The surface this binder covers is a patch of mixed character: one face of a helix, lined with greasy and polar side chains, beside a group of loops and strand edges that offer exposed rings, charges and open backbone. It belongs to a bacterial bleomycin resistance protein, or possibly one domain of it. The binder is a nanobody, a single antibody domain that grips mainly through three loops, CDR1 to CDR3. The structures and the binding effects described here are all computed estimates, and only experiments could confirm them.

Target sequence: MEFNRLTPELQVSNIAQSKLFYVKQLGFTVEFEREEDRFILISYEGSQLMLEEDHPEAWITEAPVFPRGRGINFQIEVNSLSSIIAKIKEYCITYFREPKEQWYRINNKEEGVKELLIQDPDGYLLRFQEYLGERDYTGLI

Starting nanobody: QVQLQESGGGLVQPGGSLRLSCAASGTTISRYTMGWYRQAPGKERELVASIFPTGNTVYAESVEGRFTISRDNVKNTLYLQMNSLKPEDTAMYYCRDNNSRSWGQGTQVTVSS

Predicted starting complex, target first:
Amino acid sequence: MEFNRLTPELQVSNIAQSKLFYVKQLGFTVEFEREEDRFILISYEGSQLMLEEDHPEAWITEAPVFPRGRGINFQIEVNSLSSIIAKIKEYCITYFREPKEQWYRINNKEEGVKELLIQDPDGYLLRFQEYLGERDYTGLI
Amino acid sequence: QVQLQESGGGLVQPGGSLRLSCAASGTTISRYTMGWYRQAPGKERELVASIFPTGNTVYAESVEGRFTISRDNVKNTLYLQMNSLKPEDTAMYYCRDNNSRSWGQGTQVTVSS
Repeated sequence: MEFNRLTPELQVSNIAQSKLFYVKQLGFTVEFEREEDRFILISYEGSQLMLEEDHPEAWITEAPVFPRGRGINFQIEVNSLSSIIAKIKEYCITYFREPKEQWYRINNKEEGVKELLIQDPDGYLLRFQEYLGERDYTGLI
Repeated sequence: QVQLQESGGGLVQPGGSLRLSCAASGTTISRYTMGWYRQAPGKERELVASIFPTGNTVYAESVEGRFTISRDNVKNTLYLQMNSLKPEDTAMYYCRDNNSRSWGQGTQVTVSS
């Protein structure tokens, strides 16, 4: 098993609730866990997150308040949004932002993505994104 | 100070139904993930169901399809509707606000033939 060079660790209020959401409902894989530490490493198509249940010695800057992770969202590139959308429908998960196609300028081109946003049990904002490719910048036509 | 008071437990036959209530004060139940937990004699306390501030819900595999968690934000009350009860559901049931970390006294559910 290989760790990504950047692996976010999220403090969660209840690891059992988070596992049901990420693993059972969304289809993330548990790469490993340390039950004694209430800690898991999960992945989805190569993206990785560490989850650790709150405890007194946790490395936190301030006591967390819902929604957690204010000012951050986690972009999780997926091969196709269809699998995530199907899970969201099956489990009646509320969208923060419904699936939408967006084109972003990068120099003289645009890159297209389709993305949606949902919140996890602690309010962490997840941005699932499918890459659609490139096109010429529309202002050059 | 957060206070959570469970009620609605009792003795019921297999296949029966019960509705548990959790009256909350000192907190607003829509602000935090709320959960129902249970503990059978000689076993560890386990998660049964949760409802997130967004309204999303999760259930333990053993109760999915039979139990329904809900909340009434006006009455500040959490519910657990338990249908098709089995002897294995016998336990003390607790509600919990994820923020408070405290456990109440619970309400006993006994499913006996």

Numbering runs sequentially along each chain. At the outset, the binder's Phe52 (CDR2) rests against the target's Phe21 and Pro121, its Pro53 touches the target's Phe66, and its Asn98 (CDR3) hydrogen-bonds to the target's Ser13 and Gln17. This starting design is the first incumbent. Each step changes one or two residues of the incumbent, and a variant replaces it only if it is predicted to bind better.

True or false: Arg31Phe makes the nanobody a weaker binder of the target? Arg31 is in CDR1, where it only grazes the target's Phe66.

Result: True, it is predicted to become plainly weaker, so Arg31 stays. Phe31 makes the same slight contact with the target's Phe66, so the contacts don't explain the drop.

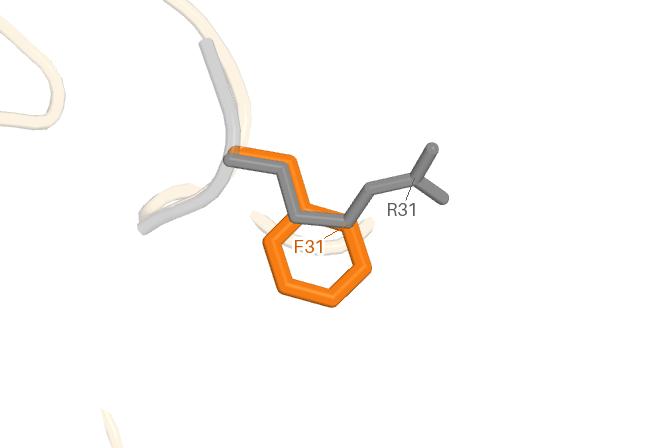
Close-up of Arg31Phe, with the old side chain in gray and the new one in orange; no target residue is close enough to be drawn. Only one of the repeated predictions is pictured each time, with dashes for its possible hydrogen bonds; the discussion ignores those that don't recur across predictions.

Is the Tyr59Trp variant predicted to bind the target more strongly? Tyr59 sits at the end of CDR2 and lightly touches the target's Leu20 and Lys24.

Result: Yes, it is expected to bind plainly better, and Trp59 is carried forward. The new side chain lies against the target's Tyr91. Nearby, the binder's Phe52 trades the target's Phe21 for Gln17, and the binder's Arg101 loses its salt bridge with the target's Asp54. The larger aromatic surface of tryptophan probably helps, since it gains a ring to rest on.

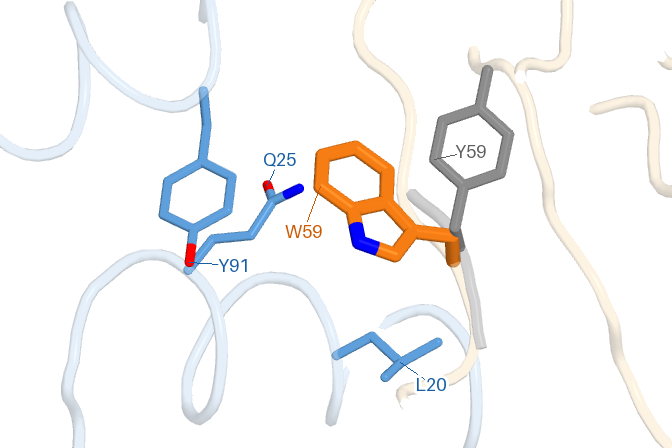
Close-up of Tyr59Trp, with the target's Leu20, Gln25 and Tyr91.

Classify the effect of Asn98Leu on interface affinity: enhancing, neutral or detrimental? Asn98, in CDR3, hydrogen-bonds to the target's Ser13 and Gln17 and also rests against Ser13.

Result: Detrimental, by a large predicted margin, so Asn98 stays. Leu98 only skims the target's Ser13, Asn14 and Gln17, and the binder's Tyr37 loses its hydrogen bond to Gln17. The likely reason is polarity: leucine's side chain cannot hydrogen-bond to these polar neighbors.

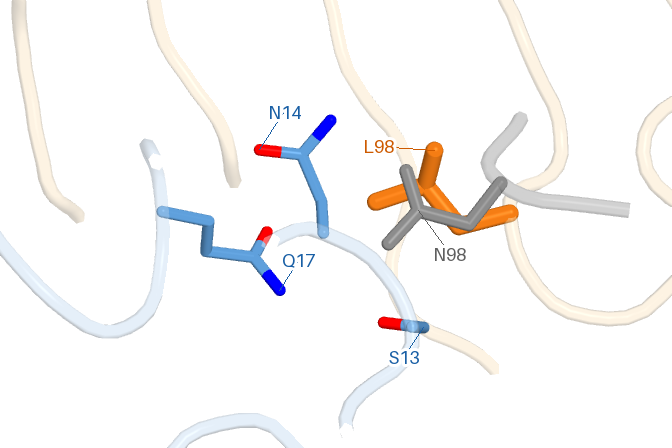
Close-up of Asn98Leu, with the target's Ser13, Asn14 and Gln17.

Compare the Asn56Ser/Asn98Tyr variant with the incumbent: which is predicted to bind the target more tightly? Asn56, in CDR2, touches the target's Ile93 and hydrogen-bonds to both the side chain and the backbone of Thr94. Asn98 has the contacts described in the previous step.

Result: The incumbent, by a wide predicted margin. Ser56 keeps only the hydrogen bond to the backbone of the target's Thr94. Tyr98 lies against the target's Ser13, Asn14 and Gln17 and still hydrogen-bonds to Gln17, while the binder's Tyr37 again loses its own bond there. The smaller serine reaches less of the target, which may contribute, but the two mutations can't be separated.

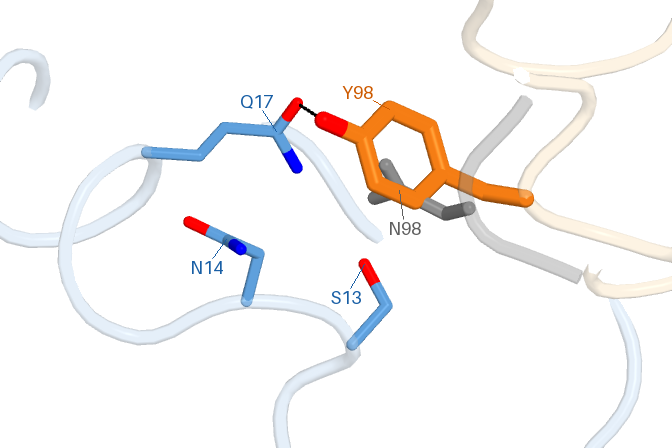
Close-up of Asn98Tyr, with the target's Ser13, Asn14 and Gln17.

Does Phe52Lys/Val58Ile improve binding, or is it a liability? Both residues are in CDR2. Phe52 rests on the target's Gln17 and Pro121, and Val58 on Gln17, Leu20 and Phe21.

Result: It's a liability, with a large predicted loss. The model gives no trustworthy placement for this variant, so its new contacts can't be described. Putting a charged lysine where an aromatic ring met the target is the likelier problem, though that is inferred from a joint result.

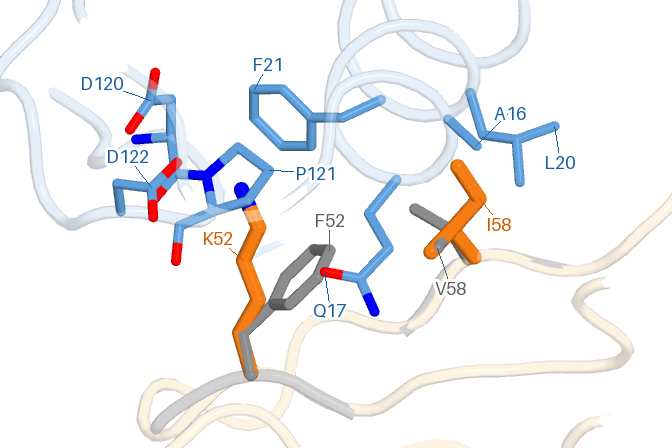
Close-up of Phe52Lys and Val58Ile, laid onto the earlier design's pose, with the target's Ala16, Gln17, Leu20, Phe21, Asp120, Pro121 and Asp122.

True or false: Pro53Phe makes the nanobody a weaker binder of the target? Pro53, near the tip of CDR2, touches the target's Phe66.

Result: False, it is predicted to become plainly stronger, and Phe53 is carried forward. Phe53 keeps the target's Phe66 and adds Gln119 and Gly123. The whole pose shifts: the binder's Tyr32 now meets Phe66, its Thr33 meets Pro121, and its Glu44 forms a salt bridge with the target's Arg38. In exchange, Tyr37 gives up hydrogen bonds to the target's Asn14 and Gln17, and Thr54 its contact with Gln119. A broad aromatic side chain probably covers this patch better than a small proline.

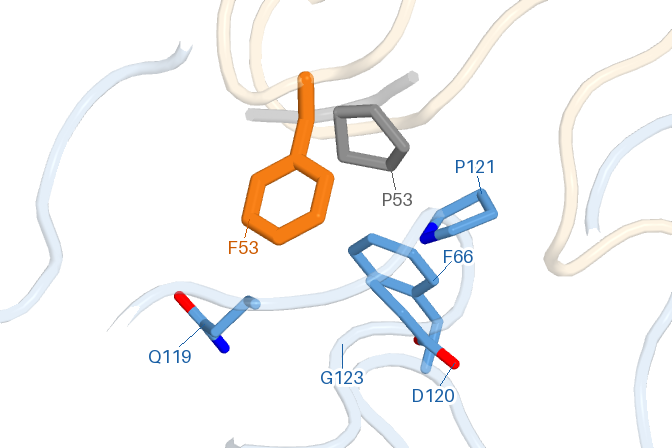
Close-up of Pro53Phe, with the target's Phe66, Gln119, Asp120, Pro121 and Gly123.

Is the Phe53Arg variant predicted to bind the target more strongly? It replaces the ring that now touches the target's Phe66, Gln119 and Gly123.

Result: No, it is expected to bind far more weakly, so Phe53 stays. Arg53 keeps only the target's Phe66. The binder's Thr33 loses Pro121, and its Thr54 loses backbone hydrogen bonds to Thr94. Arginine is long enough to reach the target, so the likelier fault is a charged group in place of a greasy ring.

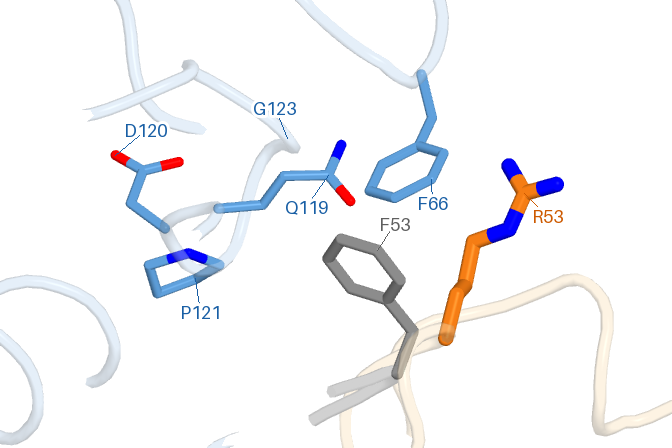
Close-up of Phe53Arg, with the target's Phe66, Gln119, Asp120, Pro121 and Gly123.

Classify the effect of Arg31Thr/Ser50Asn on interface affinity: enhancing, neutral or detrimental? Arg31 still only brushes the target's Phe66, while Ser50, at the start of CDR2, hydrogen-bonds to the target's Gln17.

Result: Detrimental, with a large predicted loss. No reliable pose comes back, so there are no new contacts to read. Asparagine is bulkier than serine and may crowd its surroundings, but the data can't divide the blame between the two mutations.

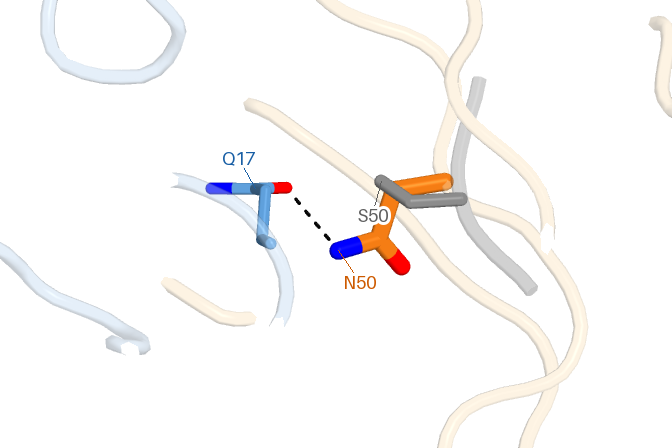
Close-up of Ser50Asn, with the target's Gln17.

Compare the Asn56Phe variant with the incumbent: which is predicted to bind the target more tightly? In the shifted pose, Asn56 hydrogen-bonds to the target's Gln25 and rests against Tyr91 and Ile93.

Result: The incumbent, by a wide predicted margin. The variant's pose is too uncertain to interpret. Phenylalanine could suit the greasy neighbors, but its side chain can't replace the hydrogen bond to the target's Gln25, which may be what costs it.

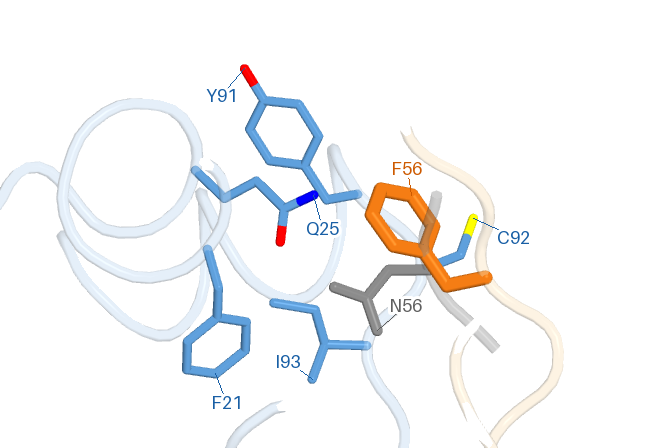
Close-up of Asn56Phe, with the target's Phe21, Gln25, Tyr91, Cys92 and Ile93.

Does Tyr32Pro improve binding, or is it a liability? Tyr32, in CDR1, lies against the target's Phe66.

Result: It's a liability, and a large one by prediction. Pro32 hardly reaches the target's Phe66. In CDR2, the binder's Thr54 loses a backbone-to-backbone hydrogen bond with Thr94 while gaining side-chain contact there, and Asn56 loses both Gln25 and Tyr91. Losing the aromatic ring beside Phe66 is the likely cause.

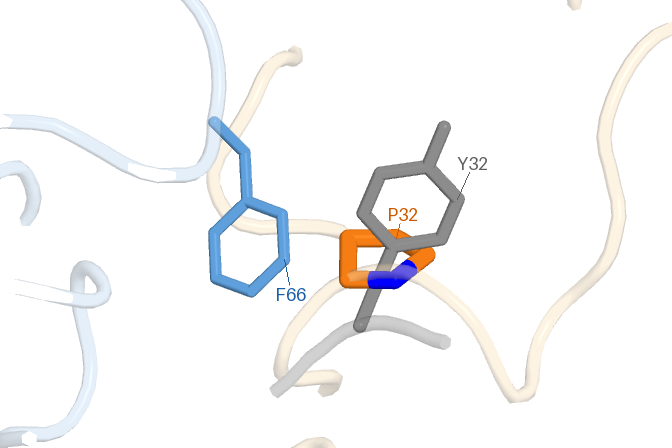
Close-up of Tyr32Pro, with the target's Phe66.

True or false: Phe53Gly/Trp59Tyr makes the nanobody a weaker binder of the target? Phe53 covers the target's Phe66, Gln119 and Gly123, whereas Trp59, since the pose shifted, only grazes Leu20 and Lys24.

Result: True, it is predicted to become far weaker. Again the model offers no dependable pose. Glycine has no side chain to cover the target's Phe66, which probably matters, but the change at position 59 may contribute too.

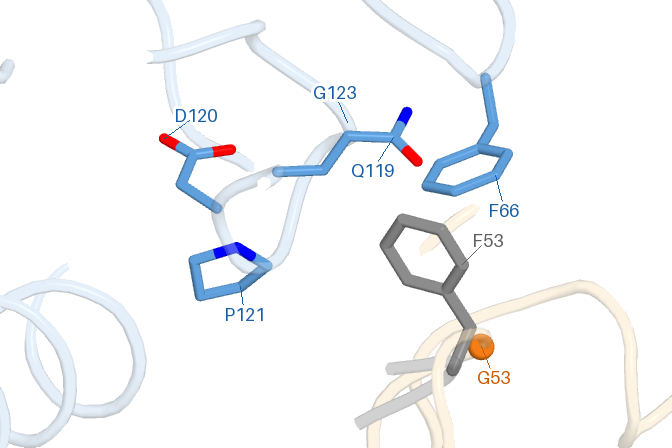
Close-up of Phe53Gly, with the target's Phe66, Gln119, Asp120, Pro121 and Gly123.

Is the Thr57Ile/Asn99Asp variant predicted to bind the target more strongly? Thr57, in CDR2, hydrogen-bonds through its backbone to the target's Gln25. Asn99, in CDR3, touches the target's Phe66 and hydrogen-bonds to its backbone.

Result: Yes, it is expected to bind plainly better, and both Ile57 and Asp99 are carried forward. Each new residue keeps exactly the contacts of the old one, so the contacts don't explain the gain, and neither mutation can claim it alone.

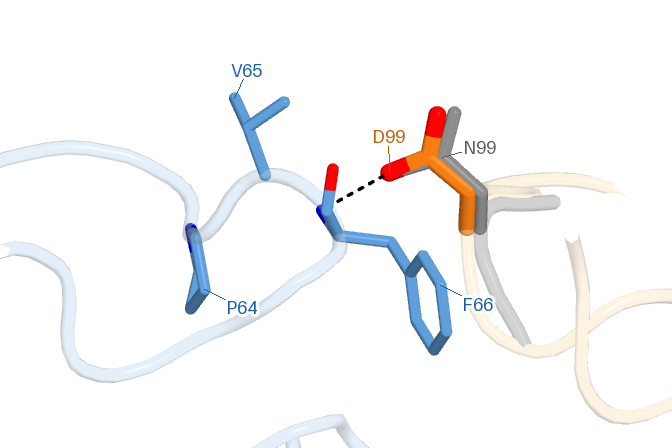
Close-up of Asn99Asp, with the target's Pro64, Val65 and Phe66.

Classify the effect of Trp59Gly/Asn98Pro on interface affinity: enhancing, neutral or detrimental? Trp59 skims the target's Leu20. Asn98 is now far busier: it touches the target's Ser13 and Phe66 and hydrogen-bonds to Gln17, Asp122 and the backbone of Pro121.

Result: Detrimental, with a large predicted loss. Gly59 still skims Leu20, but Pro98 keeps only the target's Phe66. The binder's Asp99 loses its packing against Phe66, and its Arg101 a hydrogen bond to the backbone of Pro64. Proline's side chain can't form the hydrogen bonds asparagine made, a likely part of the loss, though the two mutations came together.

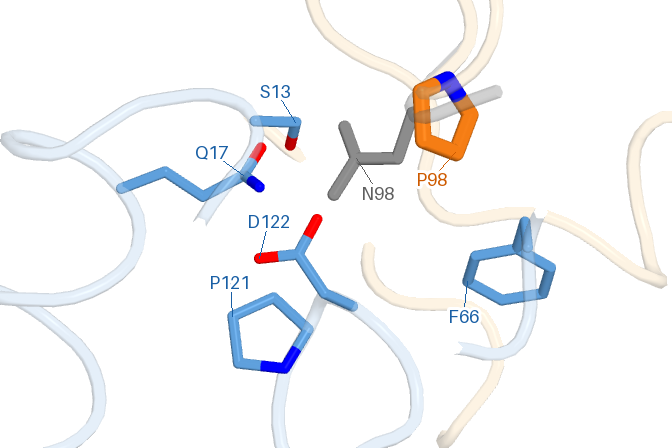
Close-up of Asn98Pro, with the target's Ser13, Gln17, Phe66, Pro121 and Asp122.

Compare the Phe52Trp variant with the incumbent: which is predicted to bind the target more tightly? Phe52 sits against the target's Gln17, Phe21 and Pro121.

Result: The incumbent, by a wide predicted margin. Trp52 keeps the target's Phe21 and Pro121 and adds Asp120, but loses Gln17. Around it, the binder's Thr54 swaps its backbone-to-backbone hydrogen bond with Thr94 for side-chain contact, Asn56 loses its hydrogen bond to Gln25, and Asn98 its contact with Ser13. The ring is still aromatic, so its extra size is the likely trouble.

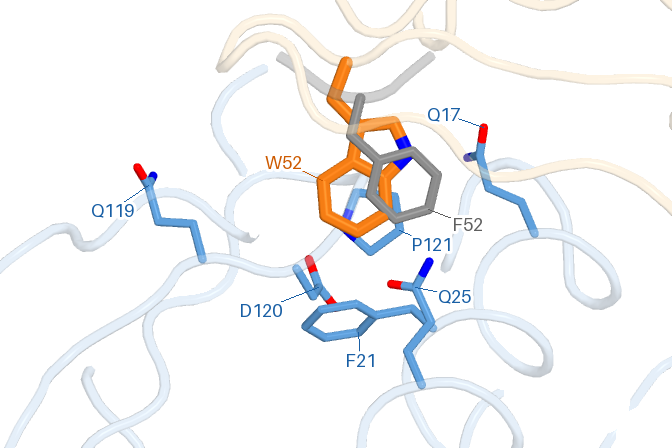
Close-up of Phe52Trp, with the target's Gln17, Phe21, Gln25, Gln119, Asp120 and Pro121.

Does Asn56Gly/Arg101Phe improve binding, or is it a liability? Asn56 hydrogen-bonds to the target's Gln25 and touches Tyr91 and Ile93, while Arg101, in CDR3, hydrogen-bonds to the backbone of Pro64.

Result: It's a liability, with a large predicted loss. Gly56 barely meets the target's Tyr91 and Cys92, and Phe101 only brushes Asp54 and Pro64. The binder's Thr54 loses its backbone-to-backbone bond with Thr94, and Asn98 loses Ser13 and Gln17. Both new side chains lack the polar groups of the old ones, which probably hurts, but their shares are unknown.

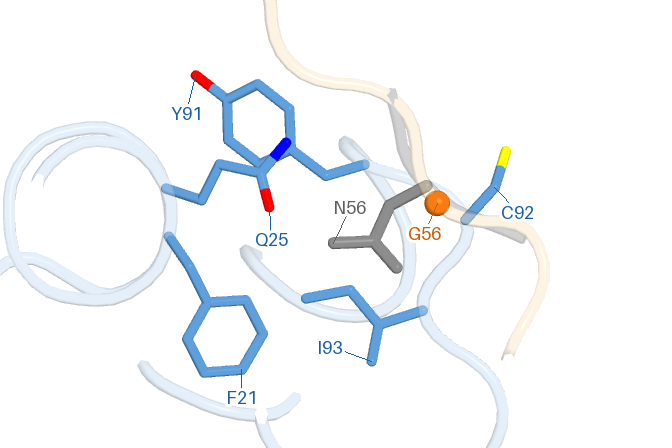
Close-up of Asn56Gly, with the target's Phe21, Gln25, Tyr91, Cys92 and Ile93.

The last incumbent is therefore the best design overall: the starting nanobody plus Tyr59Trp, Pro53Phe, Thr57Ile and Asn99Asp. It is predicted to bind far better than the start.

Final nanobody: QVQLQESGGGLVQPGGSLRLSCAASGTTISRYTMGWYRQAPGKERELVASIFFTGNIVWAESVEGRFTISRDNVKNTLYLQMNSLKPEDTAMYYCRDNDSRSWGQGTQVTVSS

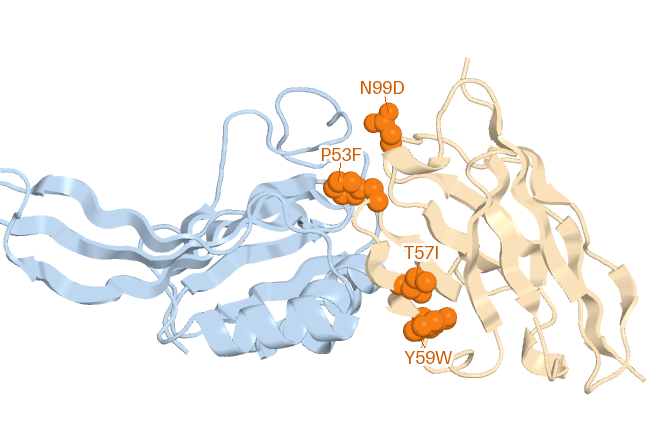
The whole final complex, with the target in pale blue, the binder in pale orange and the side chains that differ from the start as orange spheres.

What the predictions favor on this target is aromatic cover over the greasy spots, with polar side chains between them. Around the target's Phe66, they favor phenylalanine at binder position 53 over proline and, by a wide margin, over arginine; tyrosine at 32 also beats proline. Position 52, facing the target's Gln17, Phe21 and Pro121, wants an aromatic ring of limited size: tryptophan fares far worse, and lysine fails too, though alongside another mutation.

Positions 98 and 56 each favor asparagine, which can both touch and hydrogen-bond. Leucine at 98 and phenylalanine at 56 are each costly alone; the other replacements there also lose, but always in company. At 59, tryptophan beats tyrosine in the original pose, and its later value is less certain because its contacts thin out.

Some advice is looser. Arginine at 31 is preferred to phenylalanine for no visible reason. Serine at 50 and arginine at 101 look worth keeping, though neither was tested alone. Isoleucine at 57 and aspartate at 99 are best kept as a pair until someone separates them. Above all, the predictions warn against giving up asparagine's hydrogen bonds for grease, or the ring at 53 for charge.